# Fitting a minibinder to the helix and strands of a DUF4286 protein

This site on a DUF4286 domain-containing protein from Marinilabiliaceae poses a mixed chemical problem. A helix lies beside a set of strands, and greasy side chains sit among serines and charged groups. A binder has to cover the nonpolar parts without leaving polar atoms buried and unpaired.

Our 94-residue minibinder approaches with its fourth and fifth helices. Every structure and outcome here is computed, and none has been checked by experiment. Each design mutates the best one so far, called the baseline.

Target sequence: MFVFNTTFVIQASKFQQWEQWLNNTYKPLTKNMIPMCDIGTYEVMTSENKDERTVSVQCKVSTPSDLETIHKQSPMVLGQMSSEFGQDVLYFSTILKSL

Starting binder: SKINKKRLKELFAALFNAKSAKEEQEILEEILEIAEESDDAEEIAKIGLDVAENDPEKKEYYAGLYEMVKASKDKKATLIHFLKLPILVAKIIQ

Co-folded model of the target and the binder:
Amino acid sequence: MFVFNTTFVIQASKFQQWEQWLNNTYKPLTKNMIPMCDIGTYEVMTSENKDERTVSVQCKVSTPSDLETIHKQSPMVLGQMSSEFGQDVLYFSTILKSL
Amino acid sequence: SKINKKRLKELFAALFNAKSAKEEQEILEEILEIAEESDDAEEIAKIGLDVAENDPEKKEYYAGLYEMVKASKDKKATLIHFLKLPILVAKIIQ
């Protein structure tokens, strides 16, 4: 069991636009590539920074092949996001494996 | 810190044609050393994309990487992380 996690730090003034991108582009593209993936979206609760919101988007996949598919496509999808949002959305991807 | 474009082109070409995980890792480490010492991560990503031009799988990945680096606040960290990621995935799925 693998999770392709991307943590986004989004300027609050751009959150609605970013959430539209997440729901209208990122999630549908990922589901088209890997229909059986489970996509969890979680806001990371922080106590202090009202100018930014932090969101973990976790694509859970059951096979190494599906992990490879998501990983290979992620720069194109994240690159398109970066072209749209510039420095208003920061992000970092990590890979988790079930113990 | 000037970028040796010819050497980087050779390294990316070798990376994409590596025949083993060991060879791939060794070539990647040399690219990463150049990236760590450079102040122009965007140009390094562009060179990688230019070399990937004739490999559809690599071209898609490196086009996305170039766009990420162009837009990033920390261009060097973004470049280095996403250069390492394919090799990490390959190790995980072995």
């Amino acid at each position: 069991m693998f999770v392709f996690n991307t943590t986004f730090v989004i300027q609050a003034s751009k959150f609605q636009q970013w959430e539209q991108w997440l729901n209208n582009t990122y999630k549908p593209l990922t589901k088209n590539m890997i229909p059986m993936c489970d996509i969890g979206t979680y806001e990371v609760m922080t106590s202090e920074n009202k100018d930014e919101r932090t969101v973990s988007v976790q694509c859970k996949v059951s096979t190494p092949s599906d992990l490879e598919t998501i990983h290979k496509q992620s720069p194109m999808v994240l690159g398109q996001m970066s072209s749209e949002f510039g420095q208003d959305v920061l992000y970092f991807s990590t890979i988790l494996k079930s113990l | 810190s000037k970028i040796n474009k010819k050497r980087l082109k050779e390294l990316f070409a070798a990376l994409f044609n590596a025949k083993s995980a060991k060879e791939e890792q060794e070539i990647l480490e040399e690219i990463l050393e150049i990236a760590e010492e450079s102040d122009d991560a965007e140009e390094i990503a562009k060179i990688g994309l230019d070399v990937a031009e004739n490999d559809p799988e690599k071209k898609e990945y490196y086009a996305g990487l170039y766009e990420m680096v162009k837009a990033s606040k920390d261009k060097k960290a973004t470049l280095i992380h996403f250069l390492k990621l394919p090799i990490l995935v390959a190790k995980i799925i072995q």

## A to I at position 71

On the binder's fourth helix, A71 rests against target S82. How does isoleucine fare there?

Prediction: The design ranks far lower, with no reliable pose. A bulky, branched hydrocarbon may crowd the serine.

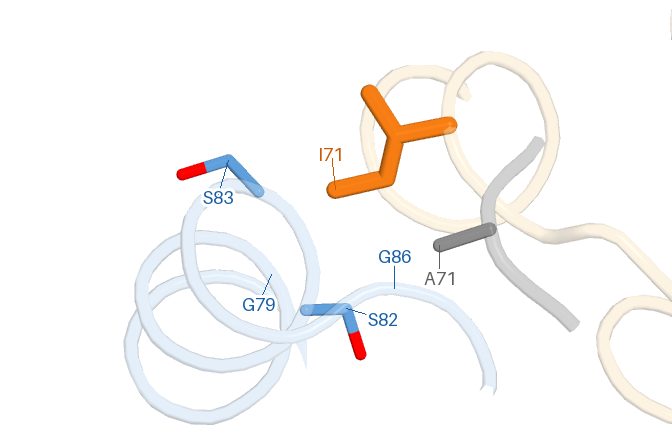
A to I at position 71, with the old side chain gray, the new one orange, and target G79, S82, S83 and G86 blue. These views use one predicted model apiece and draw its polar contacts as dashes; a bond that most other predictions lack is treated as absent in the text.

## L to I at position 88

L88, on the binder's fifth helix, makes no consistent target contact. Does switching to its isomer matter?

Prediction: Predicted binding is stronger, and this becomes the baseline. I88 meets target I95, although binder I93 loses target P64. The shifted branch probably fits the nonpolar strand residue better.

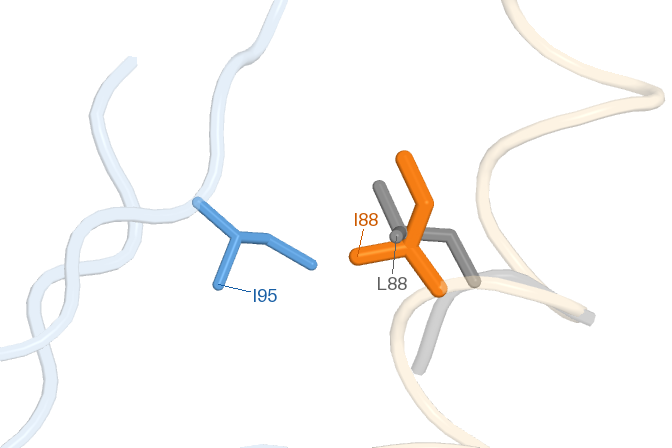
L to I at position 88, beside target I95.

## H to W at position 81

Binder H81, on the fifth helix, touches target F92 and hydrogen-bonds to the S93 backbone. What does tryptophan do?

Prediction: It scores below the baseline. W81 leans on target S93 but gives up F92 and the hydrogen bond, a likely cause.

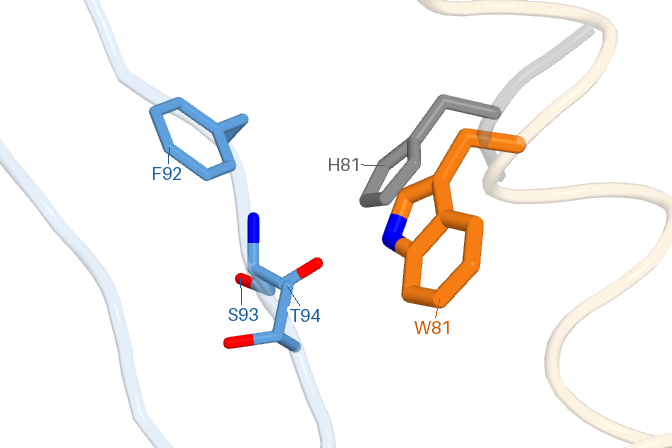
H to W at position 81, with target F92, S93 and T94.

## I to H at position 93

Near the binder's end, I93 lies against target E68. What happens with histidine?

Prediction: Modelled binding is much weaker, and no dependable pose emerges. This spot may need a nonpolar side chain despite the nearby charge.

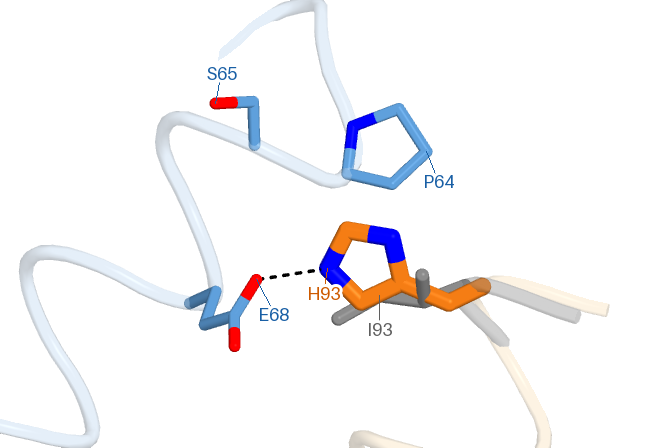
I to H at position 93, near target P64, S65 and E68.

## A to N at position 71

Binder A71 still touches target S82. How does asparagine compare?

Prediction: It ranks far higher and is carried forward. N71 also touches S82, while binder L85 loses target H71. A small amide plausibly suits the serine, but the contacts do not explain so large a gain.

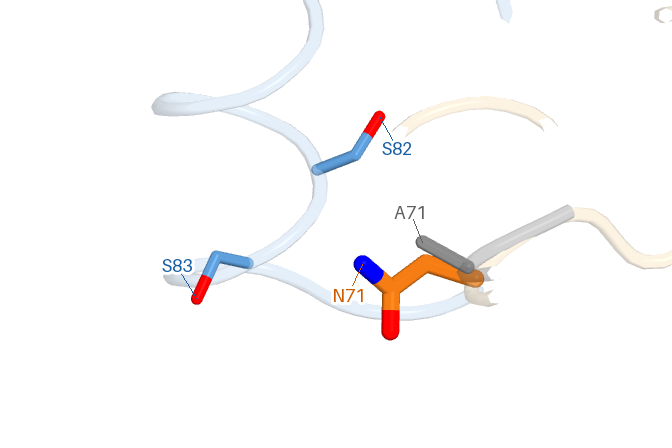
A to N at position 71, beside target S82 and S83.

## Y to S at position 61, V to A at position 89

The binder's fourth-helix Y61 covers target H71, K72 and P75, and its fifth-helix V89 meets target E68 and H71. What if both shrink?

Prediction: The pair scores far below the baseline, without a trustworthy pose. Lost packing along the target helix is a likely cause, though neither mutation can be singled out.

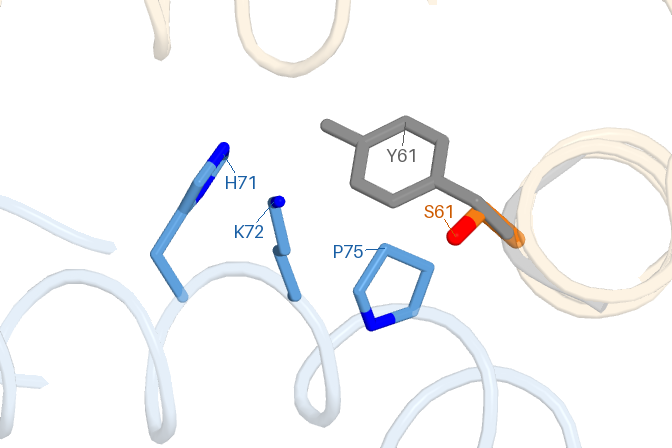
Y to S at position 61, overlaid on the earlier pose near target H71, K72 and P75.

## L to H at position 85

Midway along the binder's fifth helix, L85 contacts target I95. How is histidine received?

Prediction: The design ranks much lower and cannot be placed with confidence. A rigid, polar ring probably matches this greasy strand surface poorly.

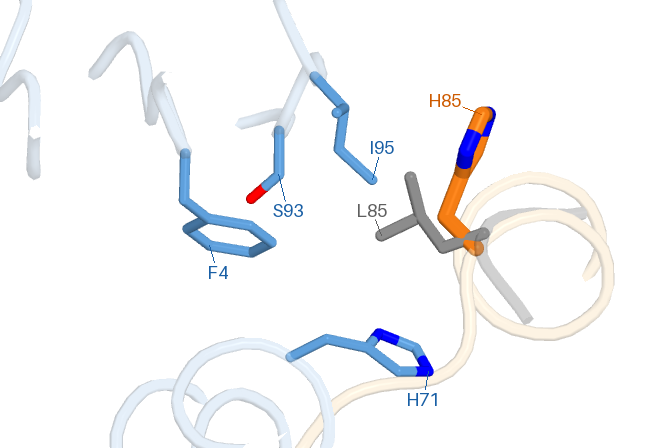
L to H at position 85, overlaid on the earlier pose with target F4, H71, S93 and I95.

## V to R at position 89

Binder V89 sits against target E68 and H71. What comes of a positive charge here?

Prediction: Computed binding is far weaker, with no convincing pose. Arginine could in principle pair with E68, but may be too long for the space.

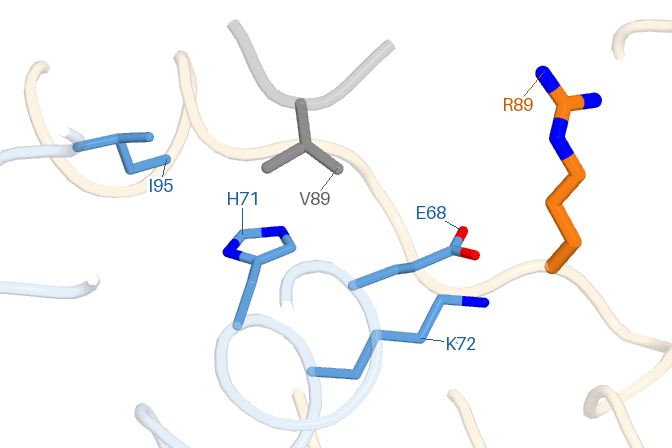
V to R at position 89, overlaid on the earlier pose with target E68, H71, K72 and I95.

## Y to Q at position 61

Binder Y61 spans target H71, K72 and P75. What if glutamine replaces the ring?

Prediction: It ranks about level, so the baseline keeps tyrosine. Q61 touches only K72, suggesting that the ring's other contacts are dispensable.

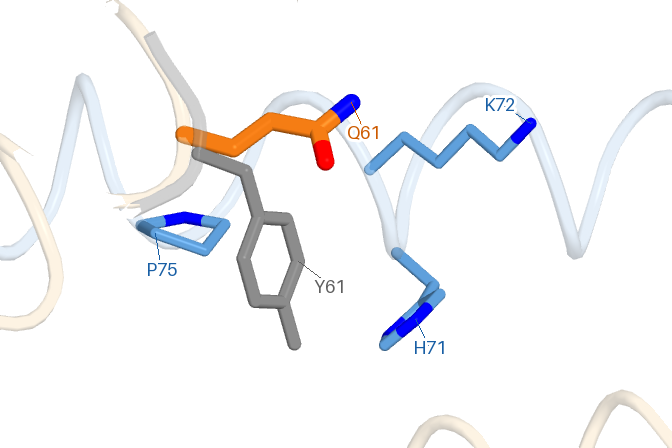
Y to Q at position 61, facing target H71, K72 and P75.

## M to Q at position 68, L to T at position 85

On the binder's fourth helix, M68 nestles among target P75, L78 and Y91, while binder L85 meets target I95. How do two polar replacements fare?

Prediction: They score far below the baseline. The pose shifts, with Q68 hydrogen-bonding to target S82 and the backbone of target V89 and Y91, and T85 to the target S93 backbone. Binder E57 loses its salt bridge to target K72. The new bonds apparently cannot repay the disruption, though each mutation's share is unknown.

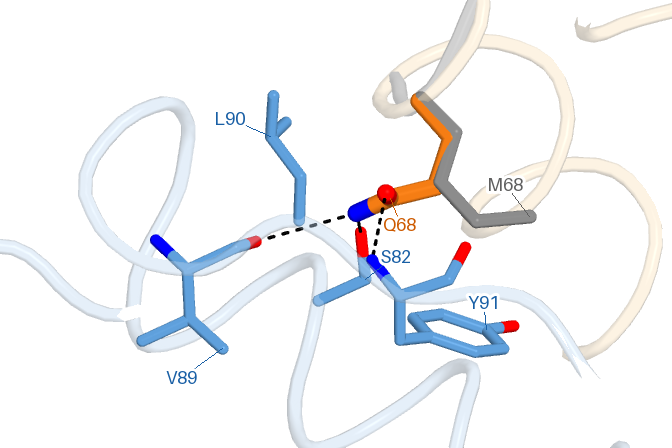
M to Q at position 68, with the old binder overlaid on the new pose near target S82, V89, L90 and Y91.

## I to K at position 92

Late in the fifth helix, binder I92 touches target F2, P64 and L67. What does lysine do there?

Prediction: Expected binding is much weaker, and the pose is uncertain. Burying a charge among three nonpolar residues is probably costly.

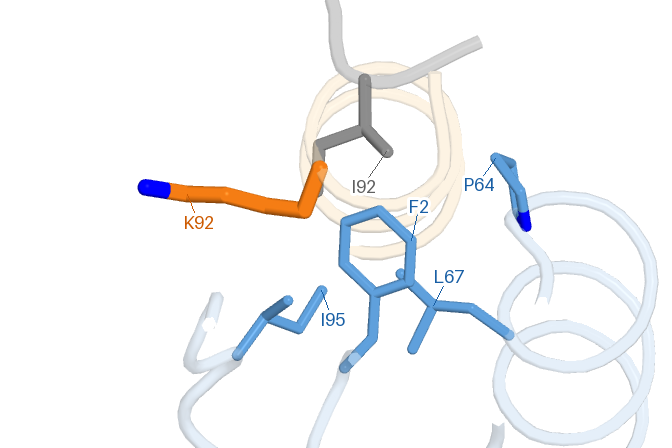
I to K at position 92, overlaid on the earlier pose with target F2, P64, L67 and I95.

## H to N at position 81

Binder H81 contacts target F92 and bonds to the S93 backbone. How does a smaller polar residue compare?

Prediction: Asparagine scores above the baseline and is kept. Both interactions survive, while binder I92 loses target L67. The compact amide may fit the strand more easily, though the contacts show no clear reason.

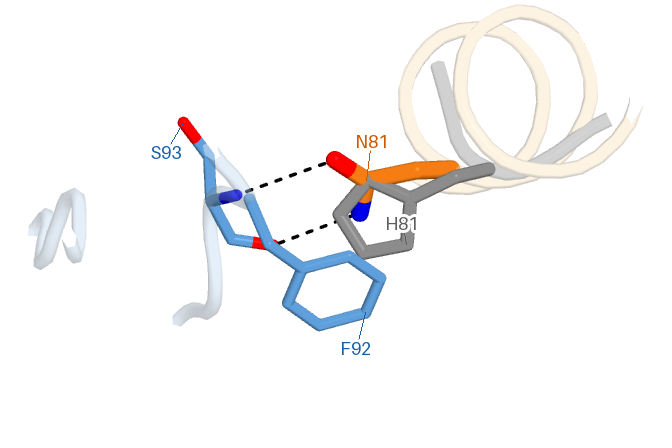
H to N at position 81, beside target F92 and S93.

## M to H at position 68

Binder M68 reaches target P75, L78 and Y91. What if a ring replaces its flexible chain?

Prediction: This design ranks far lower. H68 retains only Y91, and binder N71 loses target S82. Histidine seems unable to fill this nonpolar patch as methionine does.

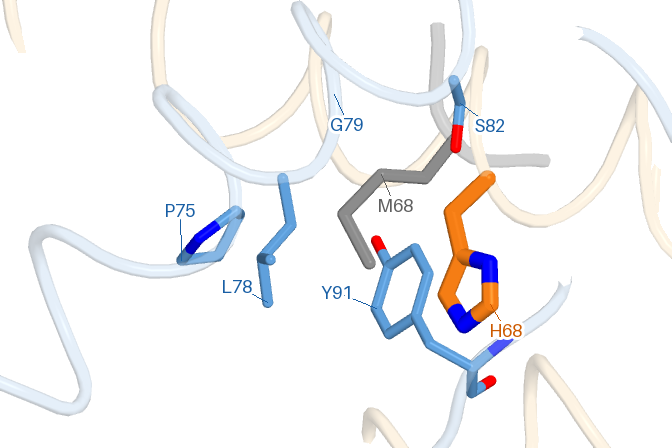
M to H at position 68, among target P75, L78, G79, S82 and Y91.

## N to A at position 71, I to L at position 88

Binder N71 touches target S82, and binder I88 touches target I95. What follows from restoring both starting residues?

Prediction: Predicted binding is far weaker. A71 still meets S82, but L88 only grazes I95, and binder K73 loses target L90. The drop agrees with the earlier gains from each separate mutation.

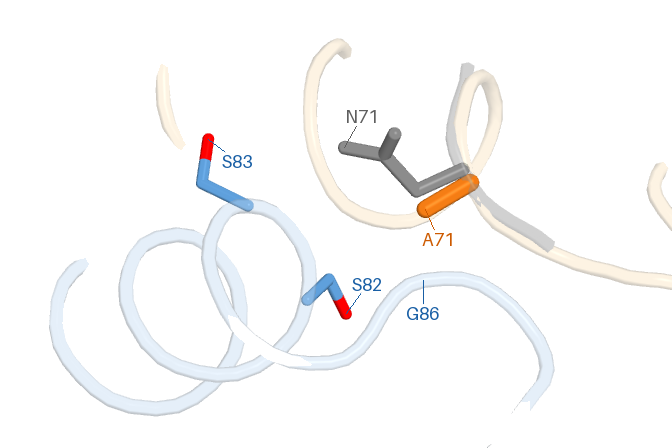
N to A at position 71, near target S82, S83 and G86.

## L to V at position 85, P to A at position 86

Binder L85 now lies on target F4 and I95, and neighboring P86 on target H71. How do valine and alanine fare?

Prediction: The pair ranks higher and becomes the baseline. V85 keeps both partners and adds target S93. A86 only brushes target H71, which gains a hydrogen bond from binder Y61. Valine may fit more snugly, or removing proline may steady the helix; their effects cannot be separated.

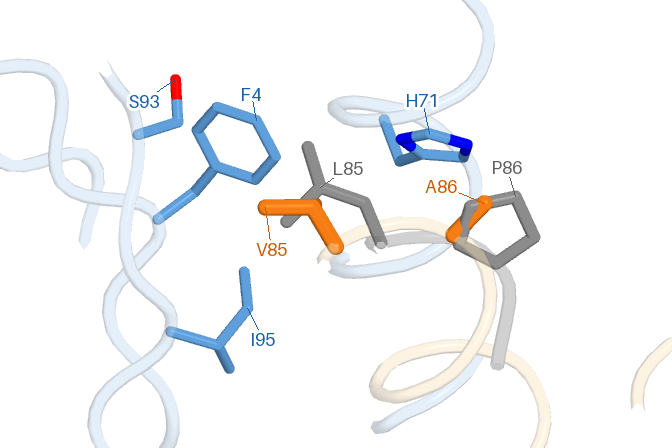
L to V at position 85 and P to A at position 86, with target F4, H71, S93 and I95.

## I to L at position 93

Binder I93 now contacts target P64 and E68. Does moving its branch matter?

Prediction: The design scores about the same, and the baseline stands. L93 keeps both contacts, so either isomer appears to fit.

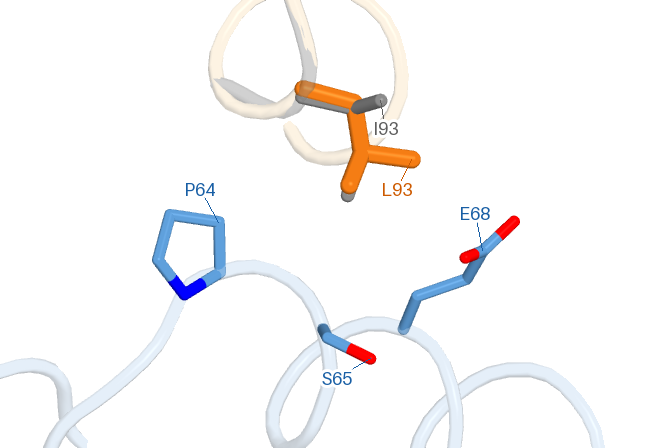
I to L at position 93, beside target P64, S65 and E68.

## T to V at position 78, I to L at position 93

Early in the fifth helix, binder T78 skims target Y91, while binder I93 meets target P64 and E68. What if both change?

Prediction: Modelled binding is essentially unchanged, and neither mutation is kept. L93 holds the same partners, and V78 probably remains too peripheral to matter, hardly reaching Y91.

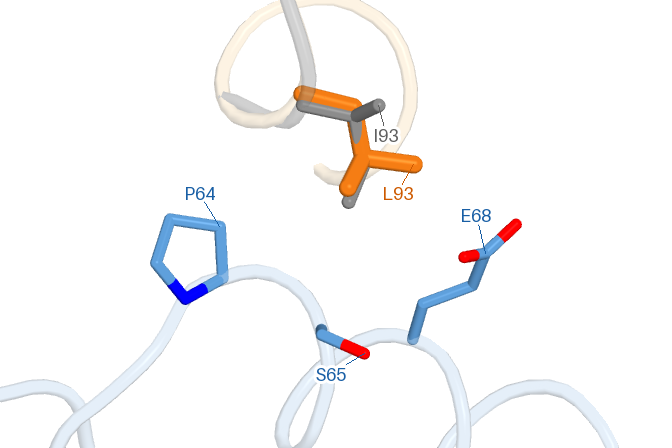
I to L at position 93 in the double mutant, with target P64, S65 and E68.

## What this target wants

The best design ranks far above the start and has a confidently predicted interface. Its new residues are N71, N81, V85, A86 and I88.

Final binder: SKINKKRLKELFAALFNAKSAKEEQEILEEILEIAEESDDAEEIAKIGLDVAENDPEKKEYYAGLYEMVKNSKDKKATLINFLKVAIIVAKIIQ

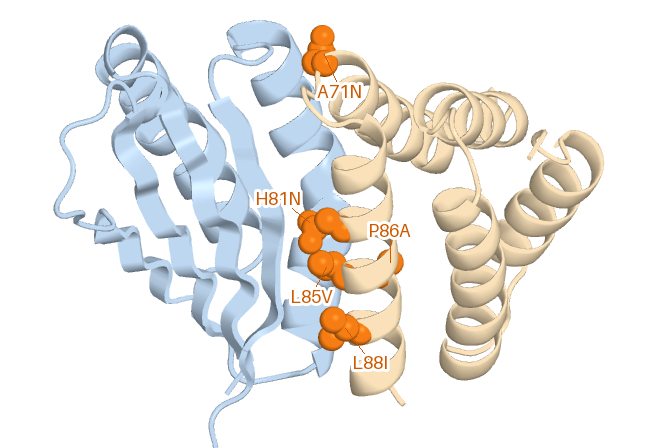
The final complex, with the target pale blue, the binder pale orange and side chains changed from the start as orange spheres.

The predictions favor a nonpolar core: binder M68 against target P75, L78 and Y91, binder V85 and I88 around target I95, and binder I92 against target F2, P64 and L67. V85 is supported only together with A86. Along the target helix, they favor valine at binder position 89 and isoleucine or leucine at 93, while position 61 accepts tyrosine or glutamine.

Beside that core, they favor small amides: binder N71 against target S82, and binder N81 bonded to the target S93 backbone. They disfavor bulky hydrophobic residues at those two positions, histidine at 68, 85 or 93, and long, positively charged side chains at 89 or 92.